Tuning an antibody Fv against a protein-tyrosine-phosphatase

The target is a protein-tyrosine-phosphatase from Streptomycetaceae: MSVSRYRVCFVCTGNICRSPMAESVFRRALADRGLDGRVVVASAGTGGWHTGEPADPRATAALLAAGYDAGHTARQFRVDWFGRYDLVVALDRGHQRQLLRMAPTDQDILKIRLLRSFDPAAGPDGPDGPDVDVPDPYYGPDSGFEECLELIEAAMPGLLEAVAEQLGEPLAEKDPTP

The starting Fv, with its heavy chain (HC) and light chain (LC) each numbered sequentially, is: VH: EVQLQESGPSLVKPSQTLSLTCSVTGDSVSVNLWSWIRKFPGNKLEYMGYINHDGTRYYHPSLKSRISITRDTSKNQYYLQLNSVTTEDTATYYCARFVEDYWGQGTSVTVSS VL: DIVLTQSPATLSVTPGDSVSLSCRASQSVLNVLHWYQQKSHESPRLLIKYANQLESGIPSRFSGSGSGTDFTLSINSVETEDFGMYFCQQDKSSPVTFGGGTKLEIK

The two are predicted to dock like this:
Amino acid sequence: MSVSRYRVCFVCTGNICRSPMAESVFRRALADRGLDGRVVVASAGTGGWHTGEPADPRATAALLAAGYDAGHTARQFRVDWFGRYDLVVALDRGHQRQLLRMAPTDQDILKIRLLRSFDPAAGPDGPDGPDVDVPDPYYGPDSGFEECLELIEAAMPGLLEAVAEQLGEPLAEKDPTP
Amino acid sequence: EVQLQESGPSLVKPSQTLSLTCSVTGDSVSVNLWSWIRKFPGNKLEYMGYINHDGTRYYHPSLKSRISITRDTSKNQYYLQLNSVTTEDTATYYCARFVEDYWGQGTSVTVSS
Amino acid sequence: DIVLTQSPATLSVTPGDSVSLSCRASQSVLNVLHWYQQKSHESPRLLIKYANQLESGIPSRFSGSGSGTDFTLSINSVETEDFGMYFCQQDKSSPVTFGGGTKLEIK
């Protein structure tokens, strides 16, 4: 068993806004590092209201404008899916709590991480406490989707480093300039 | 069997810092989400905050400027620190494991001169 | 903040009666609402999660219903050990909030 794929699932409420954007952004980050053959990336919702639907048109537009793939079919996260993924990434603390209530074992609990816990600028120990949520853009203006995408992108270097460490693949340090 | 036990002072003077310890046995504070909840006179509950296994924290916004929740995995303990207390902080304080399926016995804290 | 309003504040019943306790949210919490019991001199105990999912070890006379803003905890044939306080809690949105409680007491 020389190589196994690491499996990551992003979770938000409906799987049409935040988690499809996170899925697309992370898949591209992996491809840019040559790791896309080593990692399975997926997304799901805590609810099933949108099962079978594509991403919200506004999420699609934000992804395409930034050059990401926007193909998506919404799914509901099920309890047996803790066995299918090595890392379950919640987009906000509400999603995090819902997944924790669902997880049947301590090993499944440890798979649940908050997306912005990977963003060093979001620091969990700051004097004002961390703002670790990616806000729900669904009921707001279109600019909320661009802001959501920016917060997602900011967490990707830390997430990528964590996943690469699990693969035993130290990352070549990326030049910090654009 | 998971057990949680609060310890700390039962009397604190106004303007001082309230410091409580939750000692956990039968589970690890490095796994799961660990909460502080308090019950005021008159049976009102307030969810004060938590620390999760991944290091993320949540603090009730009304407490954010004066609350800190931390842990020590080597002692299997987690802590509440509440600065600048007033008589309105008089309550029974509980530690609890998420999904609040295991609670400590609670410790009564009075803030009085 | 999402405010949870529980009614009635006190409910006086005889063992064997069936009762319903109301929790109303100021805005939708979807199904992310939980019910707790606290008996005198005890710590709170989780009864129901996600509006209608009975926690392991909780007697089947307890049930929950509702979604969105209106939720109900029902107790079929109240037993003497059921007297105490009942609280609803939402953790869909920050801040996490509790209702003011309903006291279930013997008539």

Every structure and every effect on binding described here is a computer prediction, not a measurement.

The first mutant carries HC F98E in CDR-H3, and predicted binding is greatly reduced. The phenylalanine lies against target R97, L100 and R101, while the glutamate version cannot be placed reliably on the target. An acid might seem a natural partner for two arginines, but their long side chains also offer surface for a ring to cover, and that packing probably matters more here. The starting design remains the incumbent.

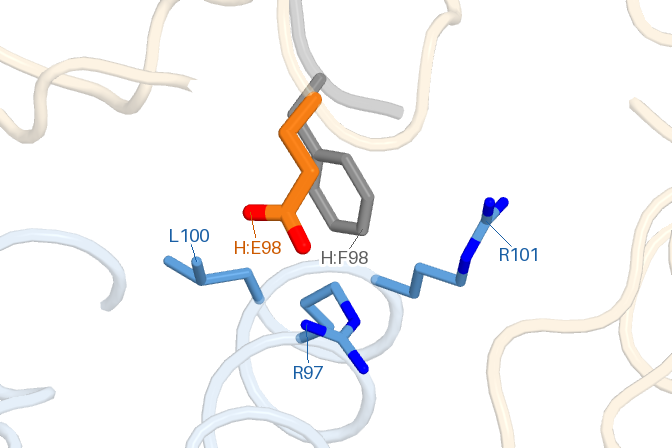
HC F98E is laid onto the earlier design's pose, with the old side chain in gray, the new one in orange and target R97, L100 and R101 in blue. Each close-up shows one of several predicted models, with close polar atoms joined by dashes; the discussion ignores those that don't recur across predictions.

With HC N52F in CDR-H2, the modelled interface improves. The asparagine only grazes target Q96, L100 and I112, whereas phenylalanine settles against all of them, apparently filling a largely hydrophobic gap. Target Q96 also switches its hydrogen bond from HC D54 to HC Y50. This mutant becomes the incumbent.

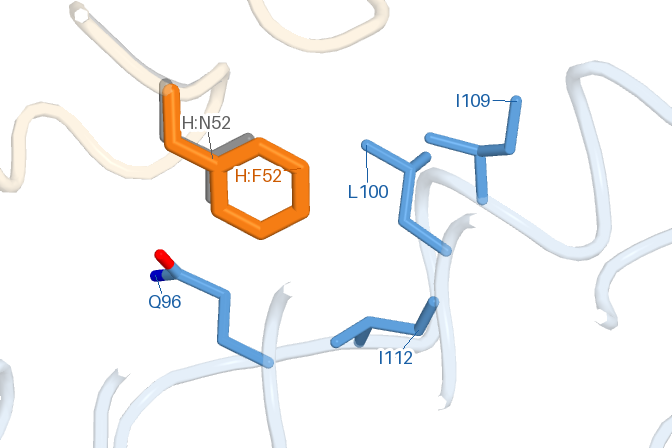
HC N52F is shown with target Q96, L100, I109 and I112.

Next come LC K92Y and LC V96I together in CDR-L3, and predicted binding is improved. LC position 92 trades faint contact with target G94 and Q98 for equally faint contact with target R97, and isoleucine rests against that arginine as valine does. These contacts do not explain the gain, and neither replacement can be credited alone. Both are carried forward.

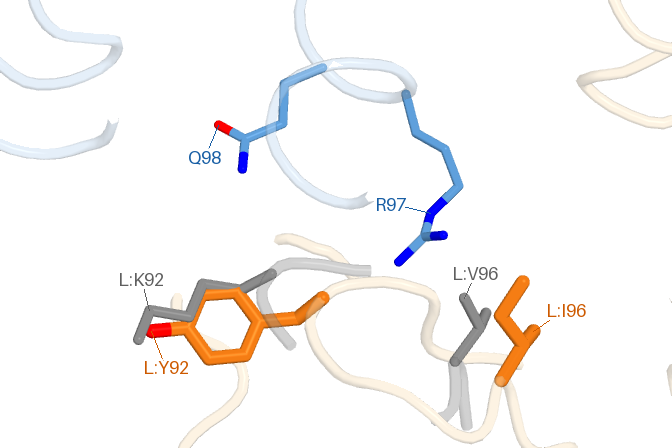
LC K92Y and LC V96I appear beside target R97 and Q98.

HC D54Y, in CDR-H2, reduces predicted binding. The aspartate forms a salt bridge with target R113 and a hydrogen bond to the backbone of target L114. Tyrosine still leans on the arginine but makes neither bond. HC Y50 and HC T56 also lose their hydrogen bonds to target Q96, and HC F52 slips off target I112, suggesting that the bulky ring unsettles its neighbours. The incumbent stays.

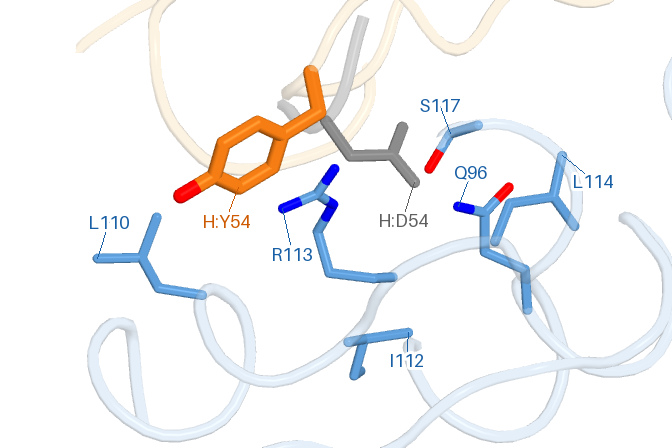
HC D54Y is drawn with target Q96, I112, R113 and L114.

Predicted binding is essentially unchanged by HC T56S, further along the same loop. Serine keeps threonine's hydrogen bond to target Q96 and its packing against target L114, giving up only the contact with target S117. The methyl group seems dispensable, but removing it brings no gain, so threonine is retained.

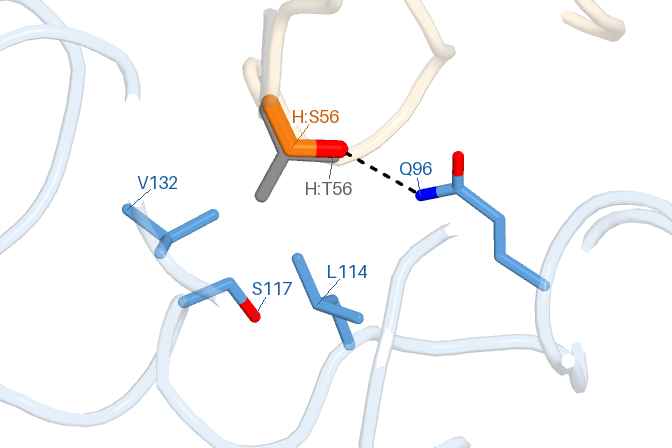
HC T56S sits among target Q96, L114, S117 and V132.

HC F52N restores the original asparagine, and the modelled interface deteriorates. The ring's packing against target Q96, L100, I109 and I112 dwindles to glancing contact at most, and the hydrogen bond to target Q96 moves back from HC Y50 to HC D54. Phenylalanine evidently still helps alongside the LC replacements, and it stays.

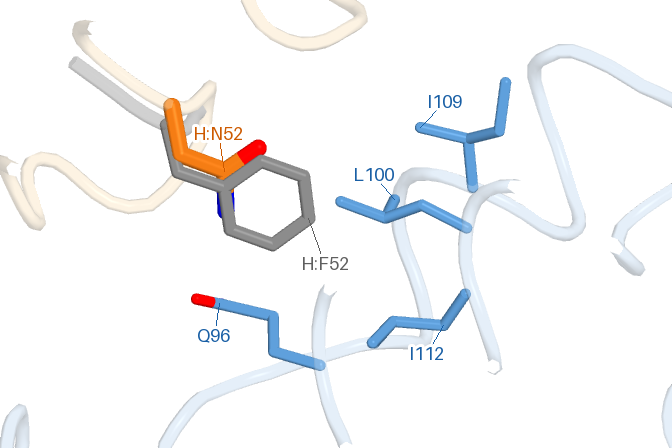
HC F52N is shown with target Q96, L100, I109 and I112.

Combining HC F52N with HC F98E sharply reduces predicted binding. In the incumbent, both rings touch target L100 and cover residues around it. Without them no trustworthy bound arrangement emerges, so there are no new contacts to read. The result agrees with the loss from each replacement alone, and neither is kept.

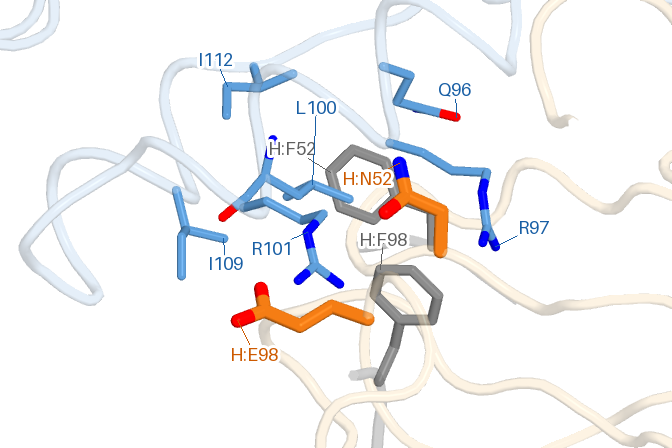
HC F52N and HC F98E appear with target Q96, R97, L100, R101, I109 and I112.

With HC T56G, the modelled interface deteriorates severely. Threonine hydrogen bonds to target Q96 and touches target L114 and S117, but glycine holds no lasting contact. Target Q96 again swaps HC Y50 for HC D54. Since serine is tolerated, the missing hydroxyl and packing are likely causes, perhaps along with a floppier loop. The incumbent keeps its threonine.

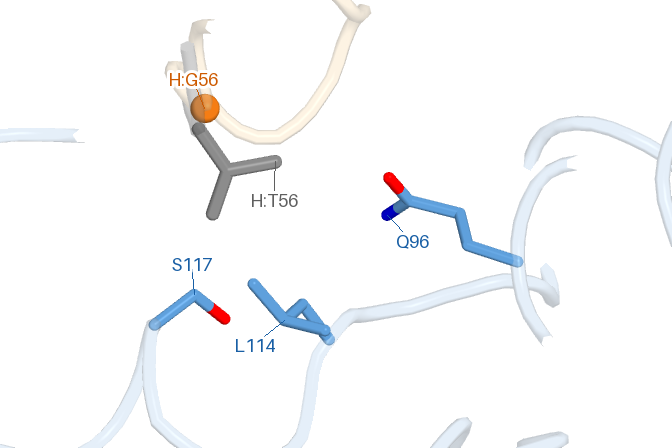
HC T56G is drawn beside target Q96, L114 and S117.

HC V99N in CDR-H3 leaves predicted binding about the same. Asparagine lies against target R101 as valine does and adds a hydrogen bond to the backbone of target L100, while LC D91 loses a salt bridge to target R97. The gain and loss may cancel, or the new bond may simply repay the cost of stripping water from an amide. Valine stays.

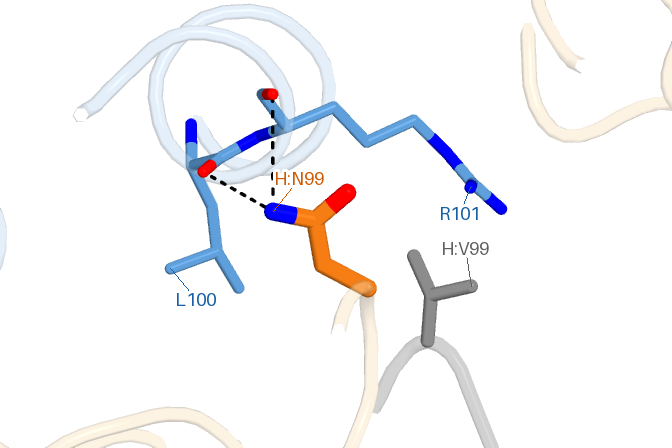
HC V99N is shown next to target L100 and R101.

Pairing HC Y50K in CDR-H2 with LC S93N in CDR-L3 greatly reduces predicted binding. The tyrosine hydrogen bonds to target Q96 and R97 and rests on the latter, which the serine only brushes. The mutant has no dependable placement. Exchanging that ring for a positive charge beside an arginine is the likelier problem, though the pair does not separate the two effects. Both replacements are dropped.

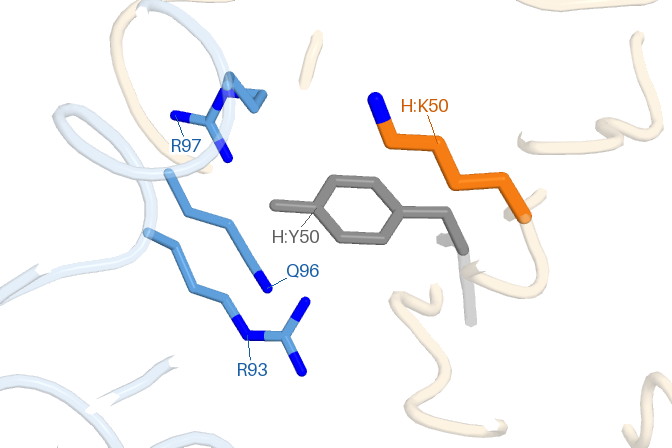
HC Y50K appears with target R93, Q96 and R97.

When HC D54E is joined by LC Y50I in CDR-L2, predicted binding is roughly unchanged. Glutamate keeps the packing against target R113 and the hydrogen bond to the target L114 backbone, but not the salt bridge. Isoleucine takes over the tyrosine's contact with target R101, and LC D91 loses its salt bridge to target R97. Unless the replacements offset each other, the backbone bond looks more important than the charge pair at HC position 54. The incumbent stands.

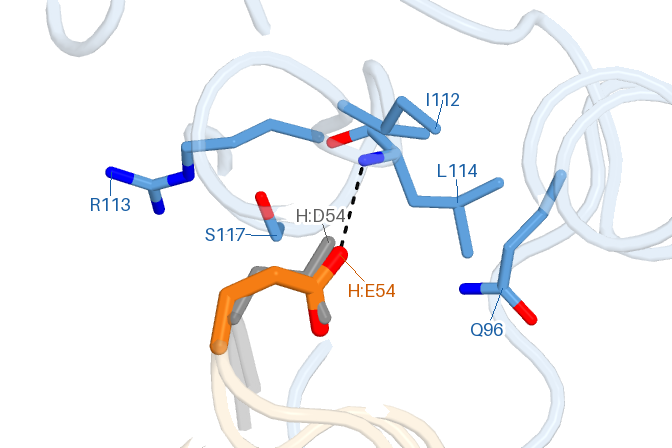
HC D54E is drawn with target Q96, I112, R113 and L114.

HC L33I in CDR-H1 comes together with HC D54T, and the modelled interface deteriorates markedly. Isoleucine meets target L100 just as leucine does. Threonine, however, hardly reaches target R113 and loses both the salt bridge and the bond to the target L114 backbone. HC V31, HC Y50 and HC F52 also lose contacts with target L110, Q96 and I112, respectively. This points toward HC position 54, although HC L33I may contribute. Neither is adopted.

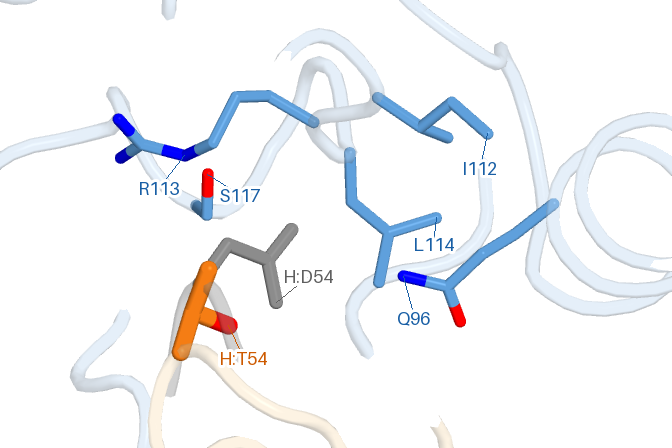
HC D54T is shown among target Q96, I112, R113 and L114.

For HC T56Y, predicted binding is strongly reduced. Tyrosine still touches target L114 and reaches target P124 and V132, but it gives up the hydrogen bond to target Q96. HC D54 loses its bond to the target L114 backbone, and the HC R57 backbone loses its bond to target R93. Taken with serine and glycine, this suggests that the site needs a hydroxyl on a short side chain. Threonine remains.

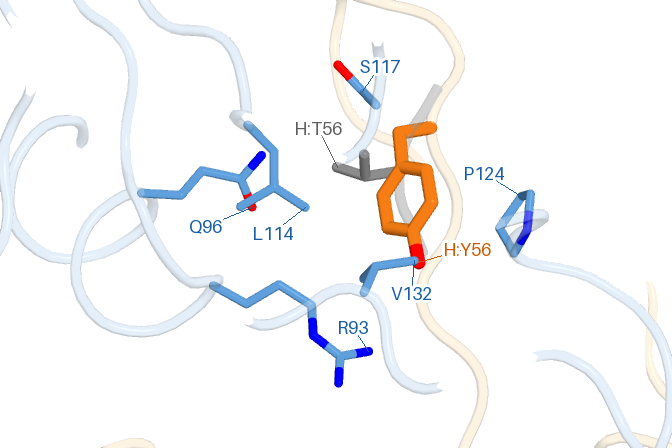
HC T56Y appears with target R93, Q96, L114, S117, P124 and V132.

LC H34D, in CDR-L1, improves predicted binding. Histidine touches and hydrogen bonds to target R101, whereas aspartate forms a salt bridge with it, plausibly a better match for the arginine's charged tip. LC V32 gains packing against target R101, LC Y92 meets target Q98, and LC S94 hydrogen bonds to target R97. The improvement comes despite lost salt bridges from HC D54 to target R113 and from LC D91 to target R97. This mutant becomes the incumbent.

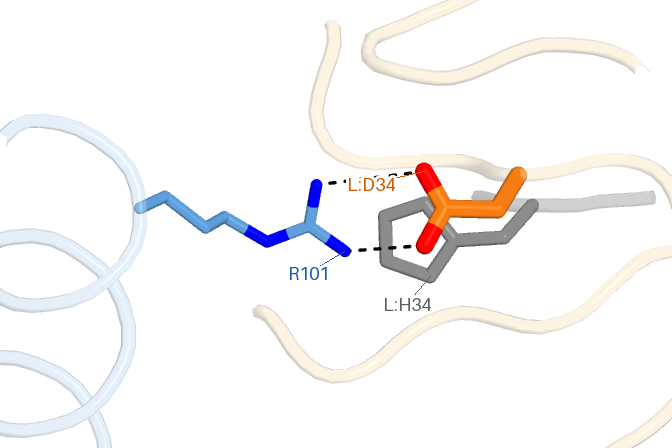
LC H34D is shown beside target R101.

The best design overall carries HC N52F, LC H34D, LC K92Y and LC V96I. Its interface is modelled with confidence, and its predicted binding is greatly improved over the start.

Its sequence is: VH: EVQLQESGPSLVKPSQTLSLTCSVTGDSVSVNLWSWIRKFPGNKLEYMGYIFHDGTRYYHPSLKSRISITRDTSKNQYYLQLNSVTTEDTATYYCARFVEDYWGQGTSVTVSS VL: DIVLTQSPATLSVTPGDSVSLSCRASQSVLNVLDWYQQKSHESPRLLIKYANQLESGIPSRFSGSGSGTDFTLSINSVETEDFGMYFCQQDYSSPITFGGGTKLEIK

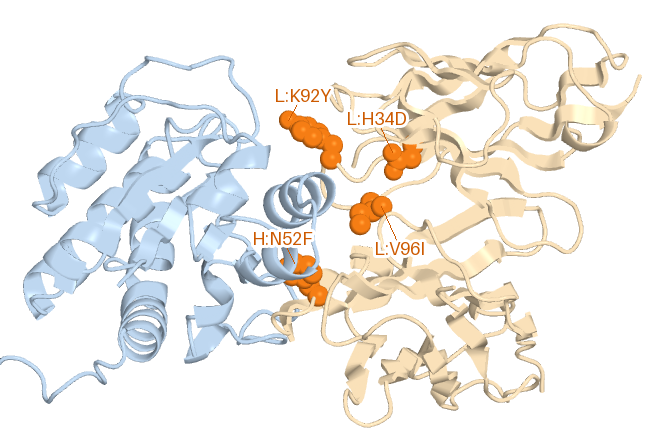
The whole final complex is shown with the target in pale blue, the binder in pale orange and the replaced side chains as orange spheres.

Against this target, the predictions favor aromatic packing around target L100, supplied by phenylalanines at HC positions 52 and 98. They favor a small hydroxyl side chain at HC position 56 for target Q96, and an acid at HC position 54 that can reach the target L114 backbone. HC Y50 is probably worth preserving for its bonds to target Q96 and R97. Target R101 suits the aspartates at LC positions 34 and 91, while LC Y92 and LC I96 are supported only as a pair.

The predictions argue against tyrosine at HC positions 54 or 56, glycine at HC position 56 and, less certainly, threonine at HC position 54 or lysine at HC position 50. Although the site is rich in arginine, negative charge needs careful placement: it helps the modelled interface at LC position 34 and is very costly in place of the ring at HC position 98.